Substitutions in a nanobody modelled against a DUF6916 protein

The target was a DUF6916 domain-containing protein from a Burkholderiales bacterium, and the sequence used may be one domain of it. The site was made up of strands and neighbouring loops.

Target sequence: MELDHIRAEDFEAHLGKGLELRAATTALELELVALHRLPAHGMRAQPPFSLTLRGGRDVVLGQGMVVLAHPALGPLEVFLVPIGPDARGMRYEITFN

Starting nanobody (VHH): QVQLVESGGGLVQAGDSLTLSCAASGRTSSIYSMGWFRQHPGKEREFVASIRWSDGSTYYADSVKGRFTISRDDVKNMVYLQMNSLKPEDTAVYYCAAYVSPRDPDGILLPLYWGQGTQVTVSS

Folding the sequences together gives this model.
């Protein structure tokens, strides 16, 4: 899958729902909590966007490449960044830029 | 590993201000995020505020936004929580916490370390 062709709309149905992320031998289900459209820069086939995901406080993935198992699009290799805890656990960001 | 030591807790009156400090030692170059949680009697620890070490971004629980400010001194590896307009509901043990990058380069998890806690009591 060409990441440049993935749209924010491909994730809208998953807001408030779990998505599986895999790093090496670890798999976690993270809740998709926000979708943010970003300013276009003309270098990407579809408008850029970011996802905010949430997981637990105690088992936290570090920054790195992970595989997001998209129910419709299949496995997507994406860069995951933990961005800090909030009241409901650890938040993460994935940016399609 | 990282060691965290809180200070600055105490008894204050509603409306007062108080500053908590947390000193980090050990593998401080590997700190990813530091922050504060609090625990009311008989309840689970709840998030208060955090600061991301790479860029200084801050995050707050809704119950403290506008009243509490988290800041850092990355030379001294200190984190501060300025608590203004304190309410009796802010009474809790406050814990400093840190997420630290794994020592093992193959490690994929982000370890969490806790301080010993400092009591804040706000009388009405």
């Amino acid at each position: 899958m060409e990441l440049d062709h993935i749209r924010a709309e491909d994730f809208e149905a998953h807001l408030g729902k779990g998505l599986e992320l895999r790093a090496a031998t670890t798999a976690l289900e993270l809740e998709l909590v926000a979708l943010h459209r970003l300013p276009a820069h003309g270098m990407r086939a579809q408008p850029p966007f970011s996802l905010t995901l949430r997981g637990g406080r105690d088992v936290v993935l570090g920054q790195g490449m992970v595989v997001l198992a998209h129910p419709a699009l299949g496995p997507l290799e994406v860069f995951l960044v933990p961005i800090g805890p909030d009241a409901r656990g650890m938040r993460y960001e994935i940016t399609f830029n | 590993q990282v060691q965290l030591v809180e200070s600055g807790g105490g008894l204050v009156q509603a409306g007062d201000s108080l500053t908590l400090s947390c000193a980090a030692s050990g593998r401080t170059s590997s700190i990813y995020s530091m922050g504060w949680f609090r625990q009311h009697p008989g309840k689970e620890r709840e998030f208060v505020a955090s600061i991301r070490w790479s860029d200084g971004s801050t995050y707050y629980a809704d119950s403290v936004k506008g009243r509490f400010t988290i800041s850092r001194d990355d030379v001294k590896n200190m984190v501060y929580l300025q608590m203004n307009s304190l309410k009796p509901e802010d009474t809790a043990v406050y814990y400093c916490a840190a997420y630290v990058s794994p020592r093992d380069p193959d490690g994929i998890l982000l370890p969490l370390y806790w301080g010993q806690g400092t009591q804040v009591t706000v009388s009405s």

Every structure and every binding effect described here was a computational prediction, with nothing measured. Residues are numbered sequentially along each chain, without an antibody numbering scheme.

On the target, the site took in Ala23 to Thr26, the loop from Arg57 to Gln63, and the stretch from Val81 to Arg91. The nanobody's CDR3 lay mainly along the loop, while CDR1 and CDR2 faced the later stretch. A script chose the substitutions, all in the binder, and each variant was compared with the parent, meaning the best design up to that point.

The first variant was p.Leu110Glu, in CDR3. Leu110 had packed against target Val60, Gly62 and Pro82, and shared a backbone hydrogen bond with Val60. The variant underperformed by a wide margin in silico and was dropped. No reliable pose emerged, probably because a carboxylate is costly to bury against such a nonpolar patch.

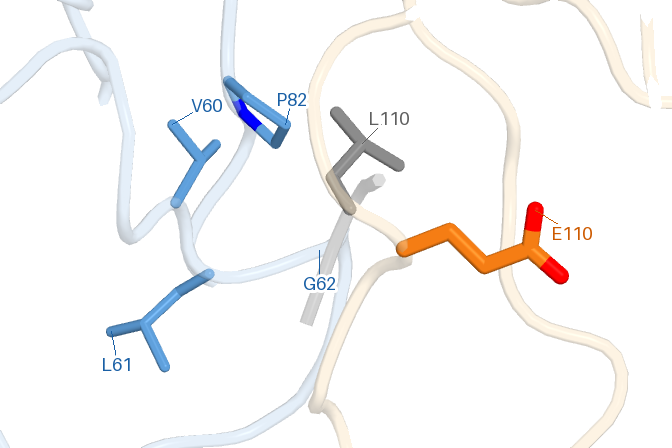
Close-up of p.Leu110Glu laid onto the parent's pose, with the old side chain gray, the new one orange, and target Val60, Leu61, Gly62 and Pro82 blue. In every panel, a dashed line is a polar contact in that particular model; only those that persist from model to model count as bonds in the text.

Next came p.Tyr99Glu + p.Leu112Asp, both in CDR3. Tyr99 had hydrogen-bonded to the backbone of target Arg57 and rested on Val60, Pro85 and Met90, while Leu112 lay against Arg57. This pair badly underperformed the parent and was discarded. The complex could not be modelled with confidence. Acids might seem to suit a nearby arginine, but any attraction probably failed to repay the lost packing; the two effects could not be separated.

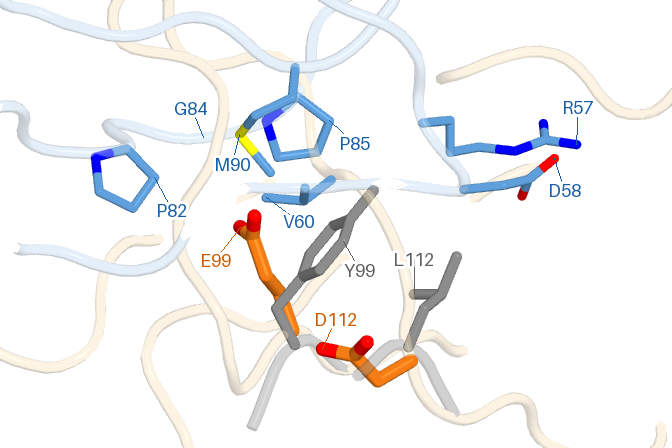
Close-up of p.Tyr99Glu + p.Leu112Asp on the parent's pose, with target Arg57, Asp58, Val60, Pro85 and Met90.

With p.Pro111Val, the change fell on a CDR3 proline that had no stable contact with the target. It outperformed the starting design in silico and became the parent. Val111 made no stable contact either, but binder Leu109 now reached target Val59. Removing the proline's backbone constraint may have let the loop settle more closely.

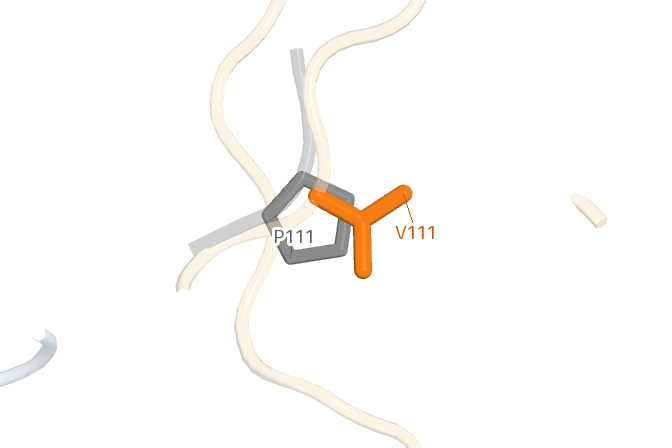
Close-up of p.Pro111Val, with no target residue near enough to be drawn.

The substitution p.Leu109Val shortened that same CDR3 leucine, which had lain against target Val59 and Leu61. The variant underperformed, so leucine stayed. Valine touched target Thr26 instead, and binder Ile108 lost its contact with target Ala24. The shorter side chain apparently lacked the reach to cover the two hydrophobic residues.

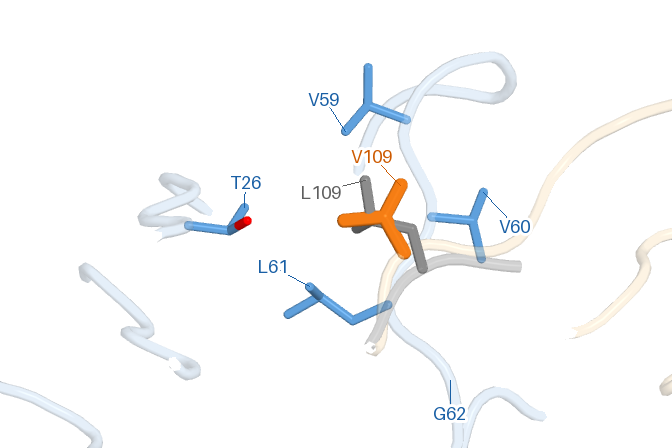
Close-up of p.Leu109Val with target Thr26, Val59, Val60, Leu61 and Gly62.

The variant p.Asp55Gly + p.Ile108Ala combined changes in CDR2 and CDR3. Asp55 had no lasting target contact; Ile108 had touched target Ala23, Ala24 and Thr26 and formed a backbone hydrogen bond with Gly62. Together they outperformed the parent in silico, and both were carried forward. Gly55 stayed clear of the target, and Ala108 kept only the Ala23 contact and the backbone bond. Binder Tyr32 gained packing and a hydrogen bond with target Gln63, and binder Ser33 bonded to the backbone of target Gly84, although binder Tyr59 left target Arg91. The nanobody may have reseated itself slightly, but neither substitution could be credited alone.

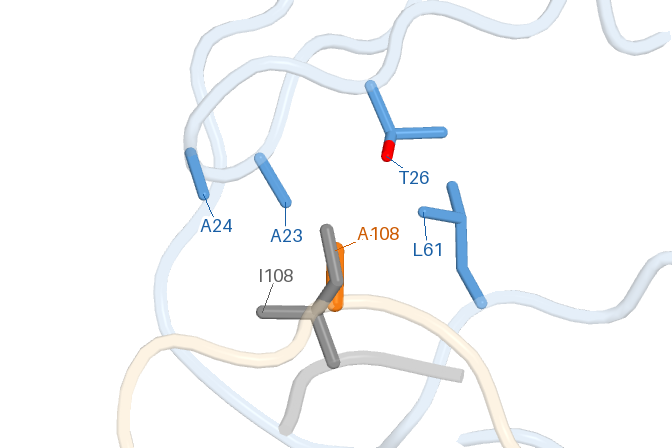
Close-up of p.Ile108Ala with target Ala23, Ala24, Thr26 and Leu61.

In CDR2, p.Tyr59Ser replaced a ring that now rested on target Ile83 and Gly84. The result underperformed and was set aside. Serine merely grazed target Pro85, Asp86 and Arg91. The bond from binder Ser33 to target Gly84 disappeared, as did the contact of binder Trp114 with target Arg57. The broad ring had probably helped steady the binder on this strand.

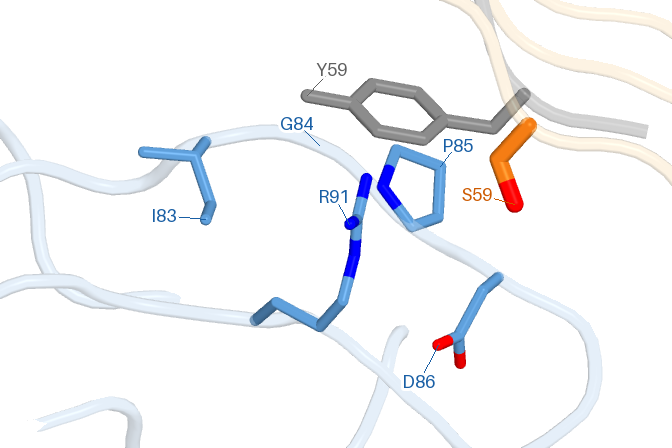
Close-up of p.Tyr59Ser with target Ile83, Gly84, Pro85, Asp86 and Arg91.

Then came p.Arg52Gln + p.Leu110Ile. Arg52, in CDR2, had only brushed target Val81 to Ile83 and Gln63, while Leu110 held its backbone bond to Val60 and packed on Val60 and Gly62. In silico the pair underperformed heavily, and the parent stood. Gln52 met target Ile83, and Ile110 retained the leucine's contacts. Binder Tyr59 moved from target Ile83 to Asp86 and Arg91, bonding to the latter, while the hydrogen bonds from binder Tyr32 and Ser33 to target Gln63 and Gly84 were lost. Isoleucine's branch near the backbone may have shifted the fit, though this variant could not isolate the cause.

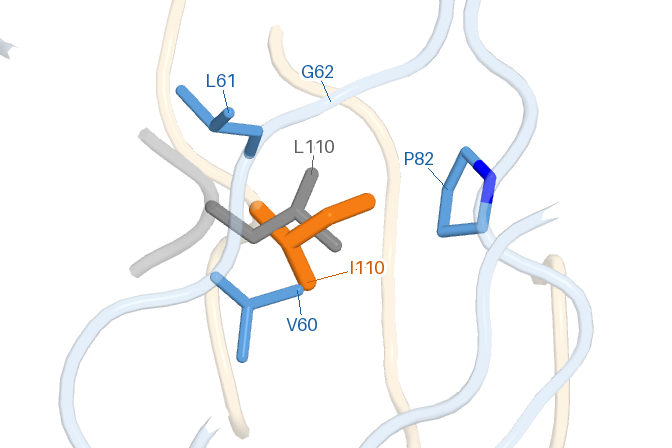
Close-up of p.Leu110Ile with target Val60, Leu61, Gly62 and Pro82.

With p.Tyr99Thr, the subject was again the tyrosine that bonded to the backbone of target Arg57 and lay against Arg57, Val60, Pro85 and Met90. The variant greatly underperformed and was not kept. It yielded no trustworthy pose. Threonine has a hydroxyl too, but was presumably far too short to bridge the target's loop and strand.

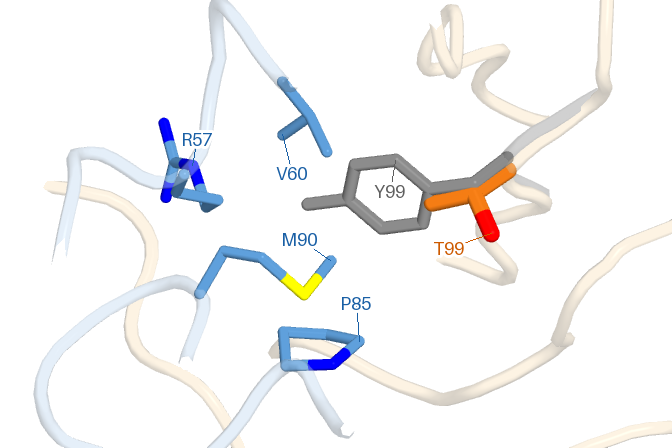
Close-up of p.Tyr99Thr on the parent's pose, with target Arg57, Val60, Pro85 and Met90.

The substitution p.Leu112Met altered a residue that by now only skimmed target Arg57 and Asp58. It underperformed severely in silico, and leucine remained. Methionine barely reached Arg57, and binder Ser33 and Tyr59 both lost contact with target Gly84. The slight contacts at position 112 did not explain so large an effect.

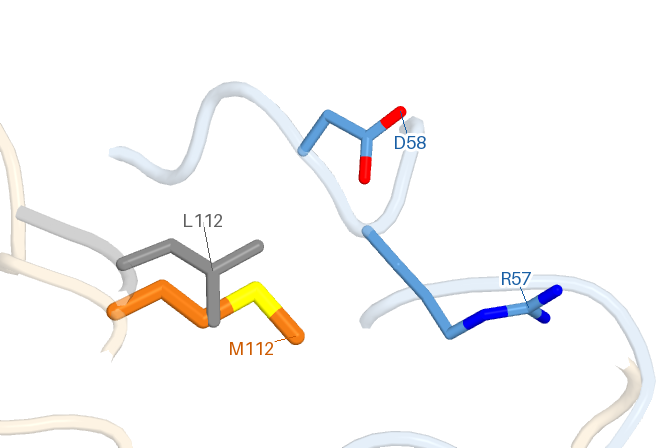
Close-up of p.Leu112Met with target Arg57 and Asp58.

In p.Ser50Leu + p.Leu112His, that same lightly touching leucine changed along with Ser50 of CDR2, which had packed on target Pro85 and hydrogen-bonded to its backbone. The combination underperformed by a long way and was abandoned. No dependable pose was found. Leucine may have crowded Pro85, but the change at 112 could equally have been responsible.

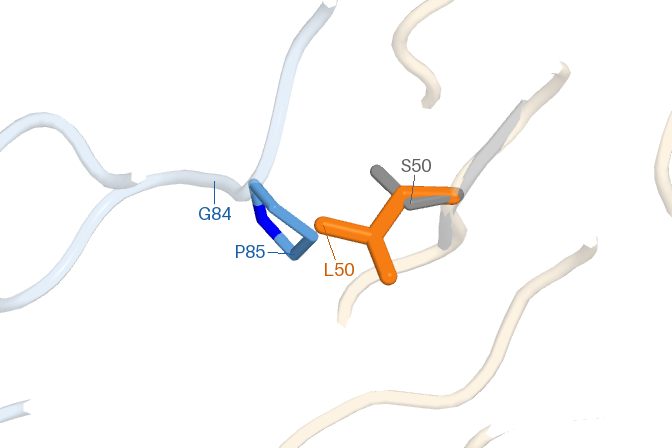
Close-up of p.Ser50Leu on the parent's pose, with target Gly84 and Pro85.

In CDR1, p.Ser33Leu replaced the serine that hydrogen-bonded to the backbone of target Gly84. This variant outperformed the parent in silico and took its place. Leu33 packed on target Pro85, binder Arg52 settled against target Ile83, and binder Tyr59 traded Ile83 for Asp86 and Arg91. Binder Ser50 lost its bond to target Pro85, and binder Phe47 left target Ala87. Covering the nonpolar proline ring seemed to be worth more than the hydrogen bonds given up.

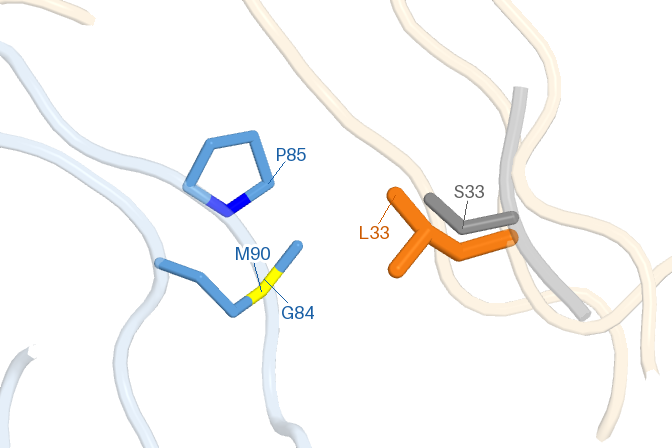
Close-up of p.Ser33Leu with target Gly84, Pro85 and Met90.

Then p.Arg52Gln was tried alone, with the arginine now resting on target Ile83. It performed about level with the parent, which was retained. Glutamine kept that packing and added a hydrogen bond to the Ile83 backbone. The positive charge therefore appeared dispensable, which pointed to Ile110 as the likelier problem in the earlier pair, although the parent had since changed.

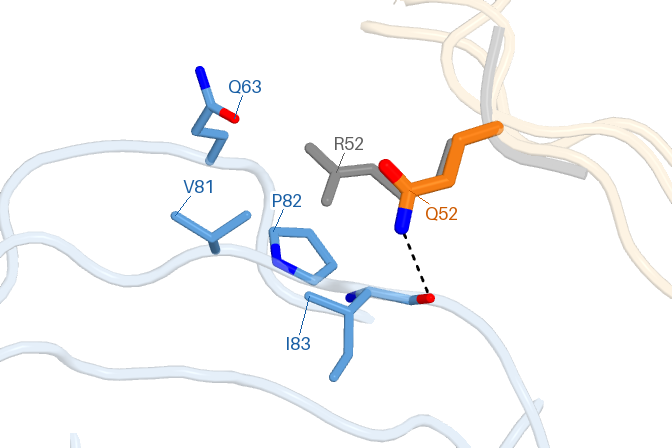
Close-up of p.Arg52Gln with target Gln63, Val81, Pro82 and Ile83.

The substitution p.Leu110Glu returned on this newer parent, where the leucine still lay on target Val60 and Gly62 and bonded to Val60 through its backbone. Once more it underperformed drastically in silico and was rejected. The pose was again uncertain, consistent with a nonpolar patch that tolerated charge poorly.

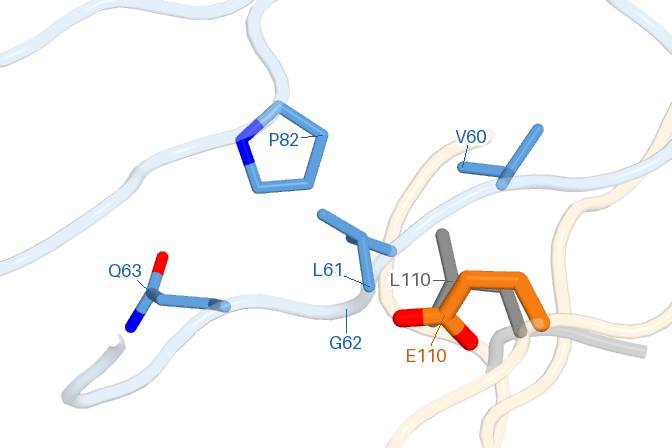
Close-up of p.Leu110Glu with target Val60, Leu61, Gly62, Gln63 and Pro82.

The variant p.Tyr32Met + p.Leu109Val changed CDR1 and CDR3 together. Tyr32 had packed on target Gln63 and Pro82, hydrogen-bonding to Gln63 and to the Pro82 backbone; Leu109 had covered target Thr26 and Val59 to Leu61. The pair strongly underperformed, and neither change was kept. Met32 scarcely touched Gln63, and Val109 held only Thr26 and Val59. Binder Leu33 gained target Gly84, while binder Leu112 lost target Asp58. Valine alone had cost less on an earlier parent, so losing the tyrosine's ring and hydrogen bonds probably added to the damage.

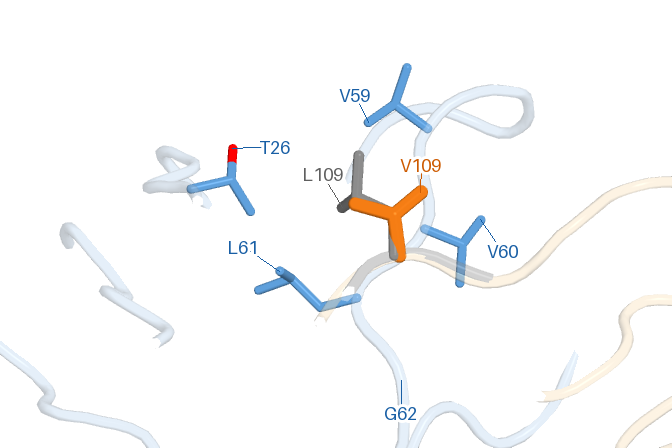
Close-up of p.Leu109Val with target Thr26, Val59, Val60, Leu61 and Gly62.

With p.Leu112Val, a smaller side chain replaced the leucine, which in this parent lay against target Asp58. The variant underperformed in silico, leaving the parent in place. Valine only grazed target Arg57. In the binder framework, the Arg45 backbone gained a hydrogen bond to Arg57, but Trp114 lost its packing there. Since methionine had also fared poorly, leucine's particular shape may have helped support CDR3.

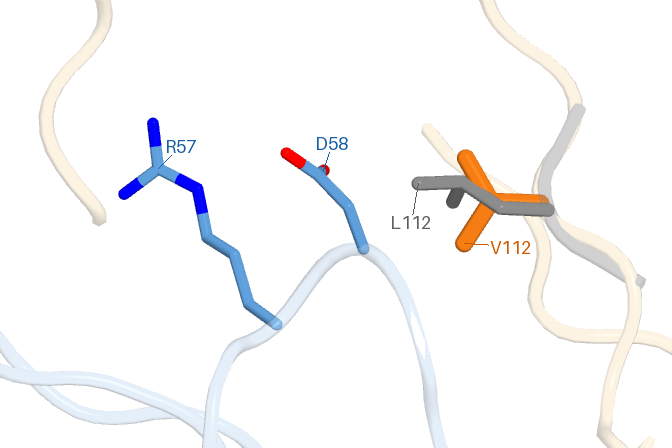
Close-up of p.Leu112Val with target Arg57 and Asp58.

Another pairing was p.Ser50Asn + p.Tyr99Leu. Ser50 had sat against target Pro85, and Tyr99 had bonded to the backbone of target Arg57 while touching Val60 and Met90. This variant underperformed by a large margin and was dropped. It gave no credible pose. Leucine lacks the tyrosine's reach and hydroxyl, which would fit the other results at 99, but crowding by asparagine may also have contributed.

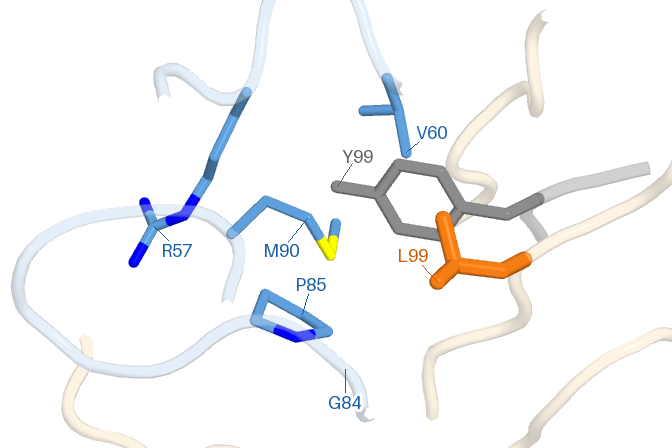
Close-up of p.Tyr99Leu on the parent's pose, with target Arg57, Val60, Gly84, Pro85 and Met90.

In CDR3, p.Asp106Val changed a residue that only brushed target Ala24. It roughly matched the parent in silico and was not adopted. Valine made a similarly faint contact with target Thr25, suggesting that this position lay too far out for its chemistry to matter much.

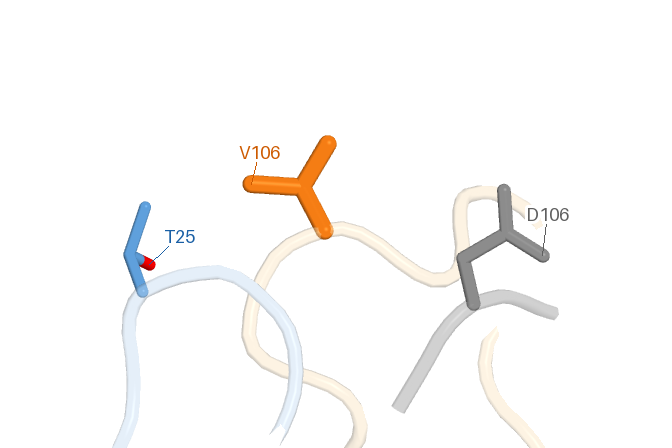
Close-up of p.Asp106Val with target Thr25, the parent laid onto the variant's pose.

The best design overall thus carried p.Ser33Leu + p.Asp55Gly + p.Ile108Ala + p.Pro111Val. It far outperformed the starting nanobody in silico, and its interface was predicted with confidence.

Final nanobody: QVQLVESGGGLVQAGDSLTLSCAASGRTSSIYLMGWFRQHPGKEREFVASIRWSGGSTYYADSVKGRFTISRDDVKNMVYLQMNSLKPEDTAVYYCAAYVSPRDPDGALLVLYWGQGTQVTVSS

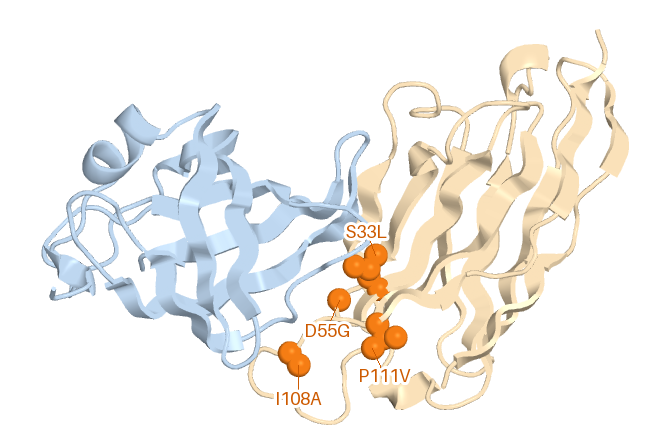
The whole final complex, with the target pale blue, the binder pale orange, and side chains that differ from the start as orange spheres.

Taken together, the predictions favored a binder whose CDR3 paired backbone to backbone with target Val60 and Gly62, through positions 110 and 108, and covered the nonpolar surface around them. That meant leucine at binder positions 109 and 110, with alanine sufficient at 108. They favored tyrosine at binder position 99, reaching from target Arg57 to Met90; at 32, meeting target Gln63 and Pro82; and at 59, beside target Asp86 and Arg91. Target Pro85 was best covered by binder Leu33, alongside a small Ser50 and the framework's Phe37 and Phe47. Leucine was preferred at binder position 112 despite its modest contacts, and valine over proline at 111, while 52 and 106 each tolerated the alternative tried.

The predictions weighed against charge at binder position 110, smaller residues at 59, 99 and 109, and methionine or valine at 112. Isoleucine at 110, methionine at 32 and larger residues at 50 also looked unfavorable, though each was tested only alongside another substitution. Overall, the models favored well-fitted hydrophobic packing, held in register by backbone hydrogen bonds and tyrosine side chains.